# Editing a minibinder against a peptidyl-prolyl isomerase

The target, an Oceanospirillales peptidyl-prolyl cis-trans isomerase: MNISNNCYVEIHYALFNEENEVMDGSRGGEPLPYIQGQANIIPGLEAALLGKAKGDTFTVTIAPEQGYGDRDESKVSIIDAESFAGFDQIEEGMLCQLEGEDGEPQLVTISLIEEDEVTIDANHPFAGKTLNFEVEVVAVREATDTELRDGIVG

The starting 92-residue minibinder: GREEEERLMRELRRLIREQIRILFRLQYASGEERERLREEERRVREEIREIMRRLGLEPFYFQDIGGNTIIIYDREILPERLFLLFNYRPSR

Co-folded model of the target and the binder:
């Protein structure tokens, strides 16, 4: 069965940066499920998977426009180091949640720690990046009516 | 018991991974899908807090100058790998 809209698909992938370092992946664990045509994965990867079949392997390079978009520098903020008083340590790269004006949490990464200031970054970690994928199609089937209605949980 | 505690820790890590996925998806969501994701995040967050309470764990809380709350989970309970590739984009 070839991947087309409304197919339930399972893939293994490895994501590499421009230095060929693994940034993310599913290998060593369960394959990643998605439904073709429902934007469960980034547009560039969904497009590359169209027409593939179980057992196919391929590589694809995805520009930011078909991935996580450009960086938005307005999402980088500087806050006083005093805001982190009260825990044993903070480290660059640490994920934290910032509660916004409406009380909704927002993920940020601590990108720089200086003596009096901490820089936080609300961009997606892959914003602005060219993404290199190695992909294996593990399974392809028609999605059930429940899956089409409710989506993939997980 | 030790087995129950281990099970709760696995479930806690699973829920934190799910919360993080929802928070990333919210960056791209709008309209009804955004409201649905907000409700789901709230429910997941409540489950996280209940499991942490049963385990005797607390997240670290900090406030910035504007009184916003910054929440940091202990490194030991964060999942080792986040599925950052997964990107939910609602239909337009």
């Amino acid at each position: 069965m070839n991947i087309s809209n409304n197919c339930y698909v399972e893939i293994h992938y490895a994501l590499f940066n421009e230095e060929n370092e693994v940034m993310d992946g599913s290998r060593g664990g369960e394959p990643l499920p998605y439904i073709q045509g429902q934007a469960n994965i980034i547009p560039g990867l969904e497009a590359a998977l169209l027409g593939k079949a179980k057992g196919d392997t391929f590589t694809v390079t995805i520009a930011p426009e078909q991935g996580y978009g450009d960086r938005d520098e307005s999402k980088v903020s500087i806050i006083d180091a005093e805001s982190f008083a009260g825990f044993d340590q903070i480290e660059e790269g640490m994920l934290c949640q910032l509660e916004g004006e409406d009380g909704e949490p927002q993920l940020v990464t601590i990108s720089l720690i200086e003596e009096d200031e901490v820089t936080i970054d609300a961009n997606h970690p892959f914003a602005g990046k060219t993404l290199n994928f190695e992909v294996e199609v593990v399974a392809v089937r028609e999605a059930t009516d429940t899956e089409l209605r409710d989506g993939i949980v997980g | 018991g030790r087995e129950e505690e281990e099970r709760l820790m696995r479930e806690l890590r699973r829920l934190i991974r799910e919360q993080i996925r929802i928070l990333f998806r919210l960056q791209y969501a709008s309209g009804e899908e955004r409201e649905r994701l907000r409700e789901e995040e709230r429910r997941v967050r409540e489950e996280i807090r209940e499991i942490m309470r049963r385990l005797g764990l607390e997240p670290f809380y900090f406030q910035d100058i504007g009184g916003n709350t910054i929440i940091i989970y202990d490194r030991e309970i964060l999942p080792e790998r986040l599925f950052l590739l997964f990107n939910y984009r609602p239909s337009r």

The site had two main parts. The binder's helices and strand met the target's exposed strands around Q97 and L107, beside F87, while its C-terminal loop reached a hydrophobic pocket lined by target Y13, L32 and F133. All structures and outcomes here came from computation, not from experiment.

## Trial 1: Q19S and F83L

With Q19S and F83L, predicted affinity fell. Binder Q19 had hydrogen-bonded to target Q97, and F83 had grazed target D24 and G25. Serine may have been too short for that bond, but the variant could not be placed reliably.

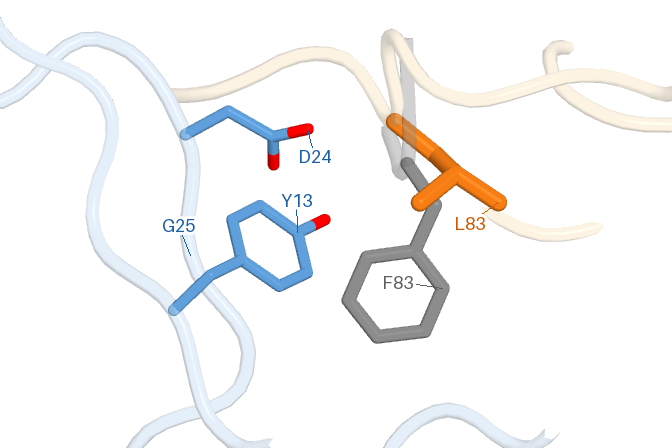
F83L near target Y13, D24 and G25, with the old side chain gray, the new one orange and target residues blue. The close-ups each come from a single predicted structure, whose polar contacts are dashed; the discussion ignores those that don't recur across predictions.

## Trial 2: Q63S and F86E

Q63S and F86E gave a better predicted binder, which became the current lead. Binder position 63 lost its backbone hydrogen bond to target S83, and position 86 moved from target N40 to L32. These contacts did not explain the gain.

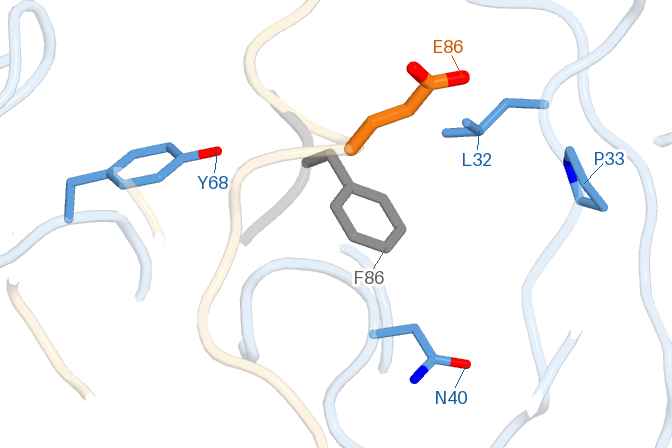
F86E beside target L32, P33, N40 and Y68.

## Trial 3: L23I and F60L

The modelled interface deteriorated sharply with L23I and F60L. Binder L23 had rested on target P105 and L107, and F60 on target F87. No dependable pose emerged; altered branching or the missing ring may have spoiled the fit.

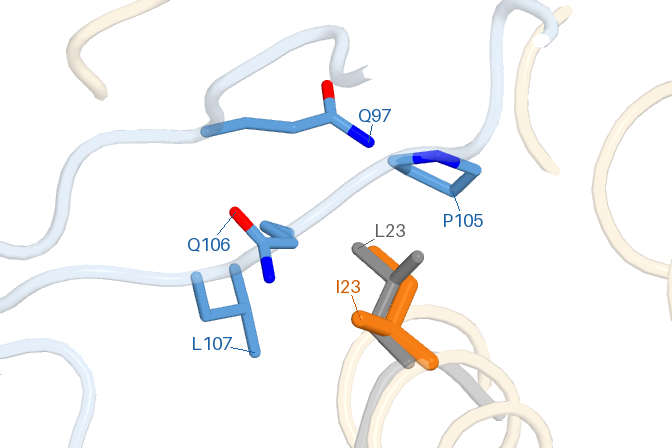
L23I near target Q97, P105 and L107.

## Trial 4: D64M and I70R

D64M with I70R was predicted to bind far more weakly. Binder D64 had only brushed the target, whereas I70 lay against target F84. A charge on that hydrophobic surface was a plausible cause, though the new arrangement remained uncertain.

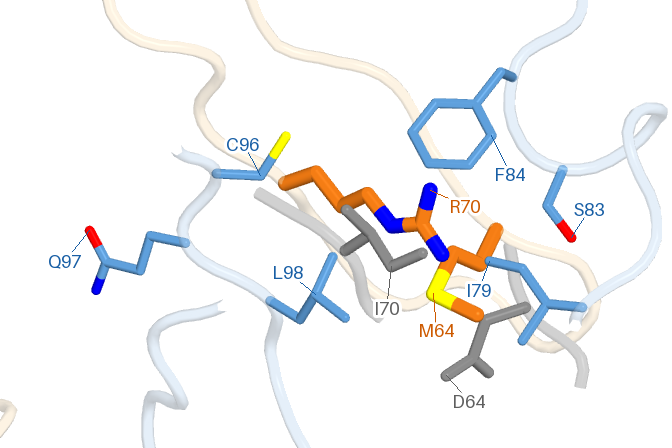
I70R and D64M with target S83, F84, C96 and L98.

## Trial 5: R75K and S91H

R75K and S91H left predicted affinity about the same and were not kept. Lysine preserved the positive charge and the salt bridge to target E91, while neither residue at binder position 91 made lasting contact.

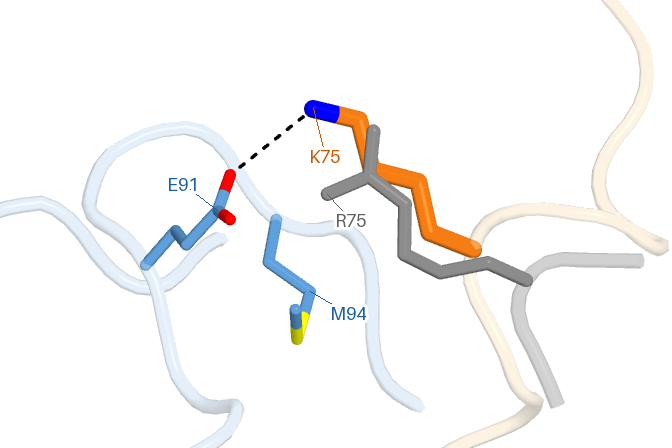
R75K beside target E91 and M94.

## Trial 6: P59R and N68G

Predicted affinity rose with P59R and N68G, and both joined the current lead. Binder position 59 made no stable contact either way; position 68 stopped packing against target L98. The binder shifted: its Q27, R34 and S63 engaged target K75, E104 and F87 respectively, while its Q19, Y28 and F60 lost contacts. Removing proline and adding glycine both loosen a backbone, which perhaps allowed this resettling.

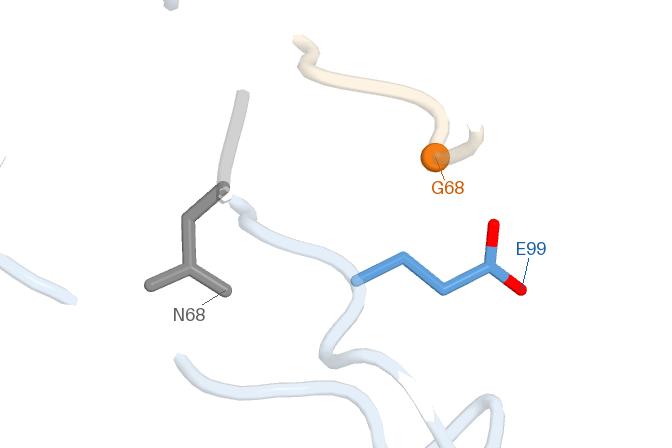
N68G near target E99, with the old binder laid onto the new pose.

## Trial 7: L23N and L85F

L23N and L85F made a poorer predicted binder. Binder N23 retained target L107 but lost Q97 and P105. Binder F85 still occupied the pocket, without leucine's contact to target F133 or backbone bond to target I42. Either a polar group on a greasy patch or a rigid ring in the pocket could have been responsible.

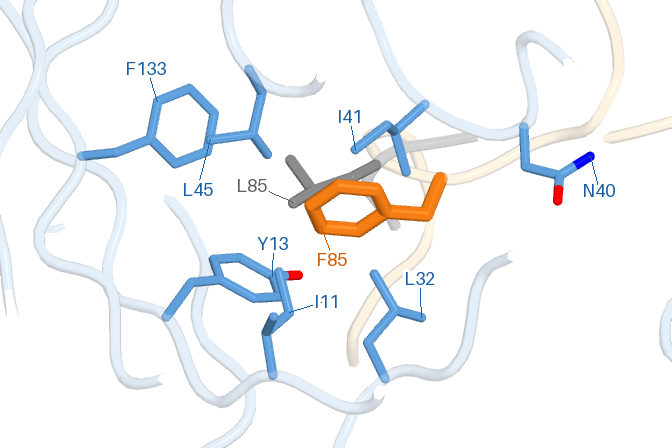
L85F among target Y13, L32, I41, L45 and F133.

## Trial 8: I20Y and E86L

After I20Y and E86L, predicted affinity fell. Tyrosine packed against target L107 as isoleucine had, and binder position 86 still touched only lightly. However, binder F24, Q27 and Y88 lost contacts with target P125, A122 and H124, suggesting that the larger ring may have nudged the helix.

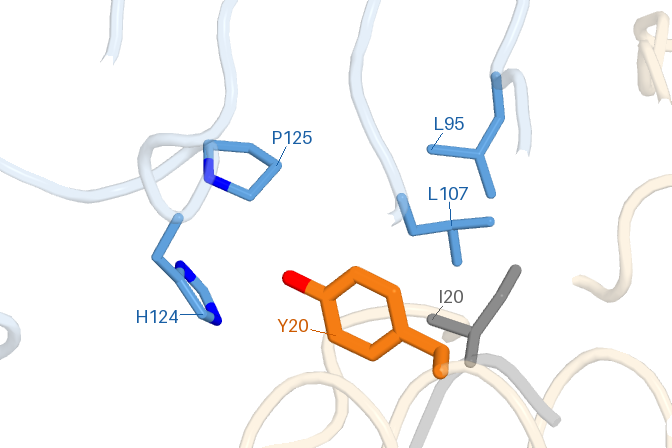
I20Y near target L95, L107, H124 and P125.

## Trial 9: S63N and R81F

S63N and R81F improved the modelled interface and were carried forward. Binder position 63 stayed against target F87. Position 81 traded hydrogen bonds with target S26 and E30 for packing along target V22 to G25, a stretch that may suit a flat ring. Binder T69 and Y73 also gained packing, and neither edit could be credited alone.

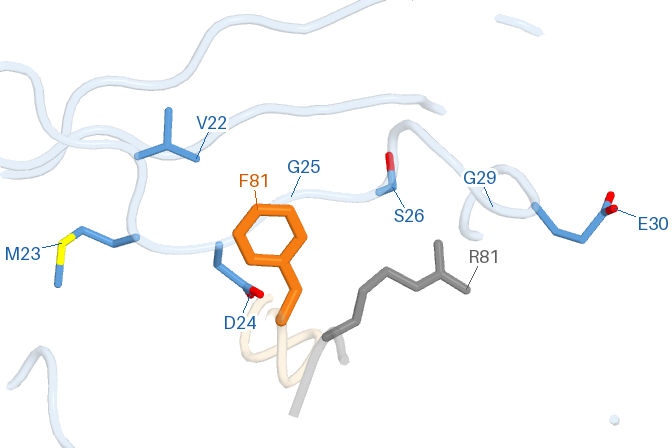
R81F alongside target V22 to S26 and E30.

## Trial 10: R45K and F83Y

R45K with F83Y was predicted to bind about as tightly as the current lead, which stood. Binder K45 kept the salt bridge to target E99 and added a hydrogen bond to target Q97. Binder Y83, still aromatic, preserved the backbone bond to target D24 and the packing against G25.

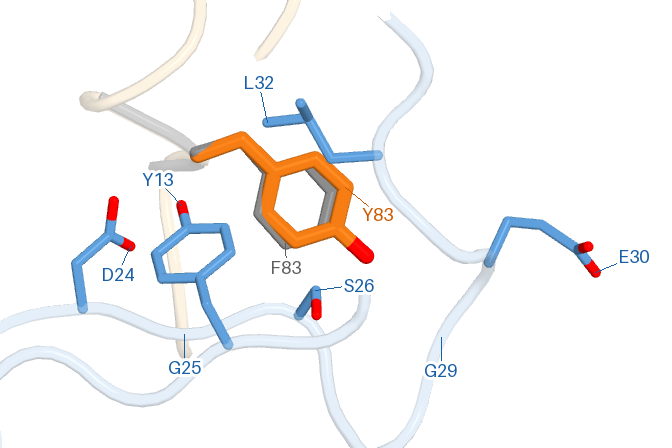
F83Y near target Y13, D24, G25 and L32.

## Trial 11: F24E and E86R

Predicted affinity fell steeply with F24E and E86R. Binder F24 had covered target L107, H124 and P125; glutamate merely skimmed L107. Binder position 86 went from glancing contacts to lying against target L32. Losing the aromatic cover probably hurt, although the charge reversal may have contributed.

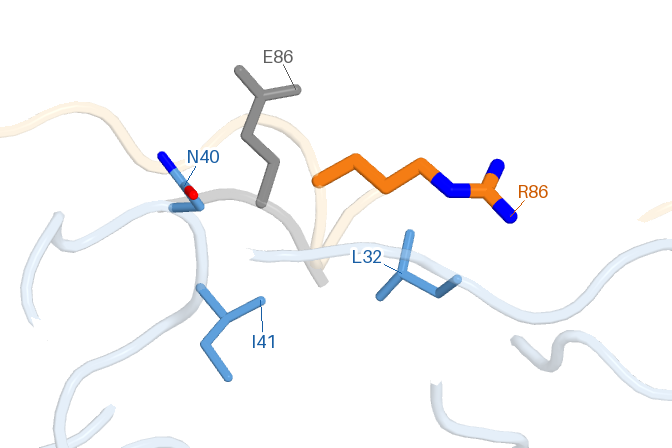
E86R beside target L32, N40 and I41.

## Trial 12: R34H and T69I

R34H and T69I gave a comparable predicted binder and were not adopted. Histidine replaced a salt bridge to target E104 with a hydrogen bond. Isoleucine exchanged threonine's bonds to target E99 for packing against target F84, F87 and L98. Binder G68 took over the backbone pairing with E99, possibly compensating.

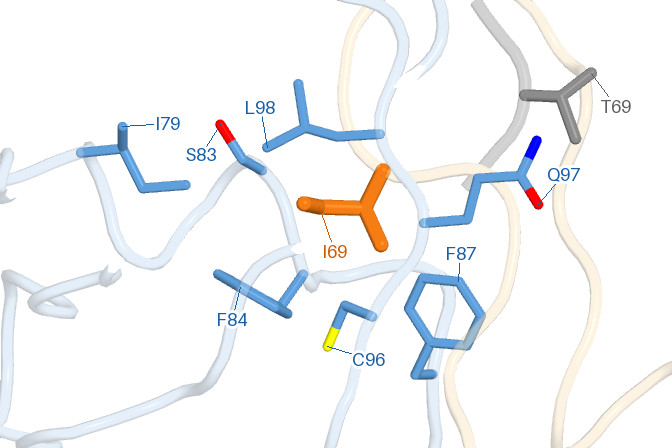
T69I among target F84, F87 and L98, with the old binder laid onto the new pose.

## Trial 13: Q27F and E86N

Q27F and E86N produced a far poorer predicted binder. Binder Q27 had hydrogen-bonded to the backbone of target A122, which a phenyl ring cannot do; E86 had made only marginal contacts. Without a trustworthy pose, the cause stayed unresolved.

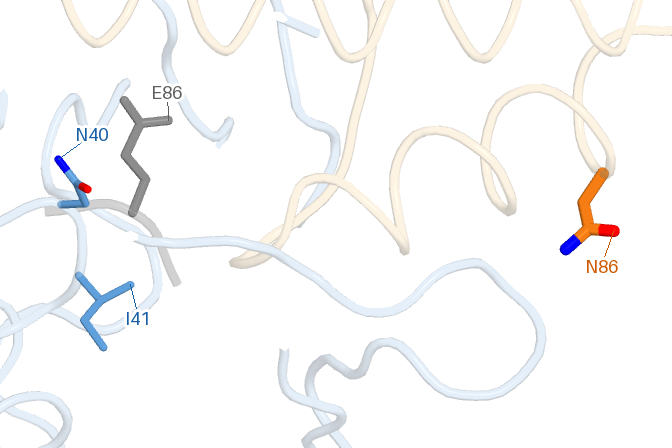
E86N near target N40 and I41, with the variant laid onto the earlier design's pose.

## Trial 14: F24D and Y61F

With F24D and Y61F, the design was predicted to bind more weakly. Aspartate lost all of phenylalanine's packing, and binder position 61 lost its faint touch on target F87. As with glutamate, a carboxylate seemed ill suited to the patch around target L107 and P125.

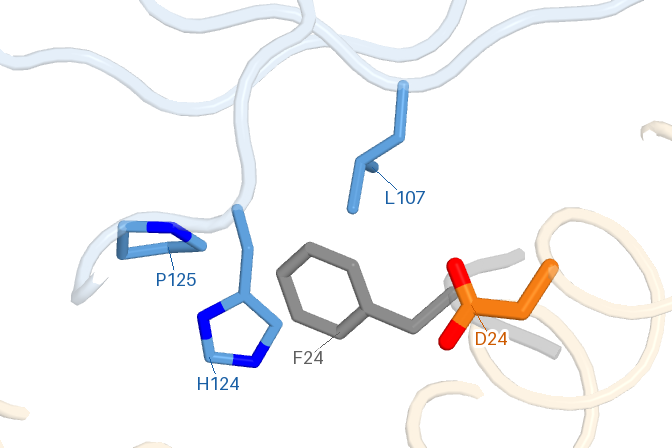
F24D with target L107, H124 and P125.

## Trial 15: T69H and Y73M

The modelled interface deteriorated greatly with T69H and Y73M. Binder T69 and Y73 had paired backbone to backbone with target E99 and L95, and the tyrosine had lain across target L95 to Q97. The new side chains may have disrupted this strand pairing, but the variant's placement was too uncertain to tell.

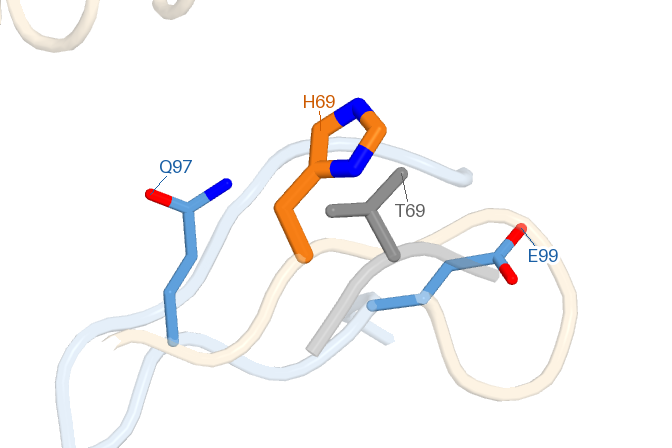
T69H beside target Q97 and E99.

## The final design and what the target wants

The best design came from trial 9. It carried P59R, Q63N (by way of serine), N68G, R81F and F86E, and was predicted to bind far more tightly than the start.

Its sequence: GREEEERLMRELRRLIREQIRILFRLQYASGEERERLREEERRVREEIREIMRRLGLERFYFNDIGGGTIIIYDREILPEFLFLLENYRPSR

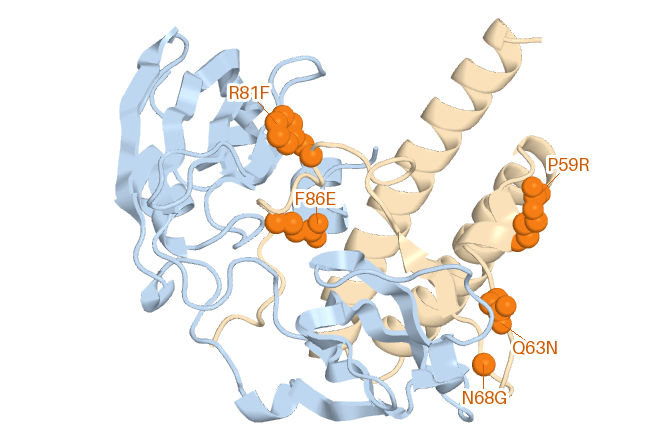
The final complex, with the target pale blue, the binder pale orange and side chains that differ from the start as orange spheres.

Because edits came in pairs, preferences at single positions remained inferences. The predictions favored a hydrophobic helix face, binder I20, L23 and F24, over target P105, L107 and P125, flanked by a hydrogen-bonding Q27. They favored a strand, binder I70 to Y73, paired with target L95 to Q97, with nonpolar side chains toward target F84 and F87. In the binder's tail they favored leucine at 85 for the pocket, aromatic rings at 81 and 83, backbone bonds to target D24 and, less explicably, glutamate at 86.

Basic binder residues suited target E91, E99 and E104, with lysine tolerated at binder 45 and 75. The predictions argued against charge at binder 24 or 70, added bulk at 20 or 85, and replacing L23, even with its isomer.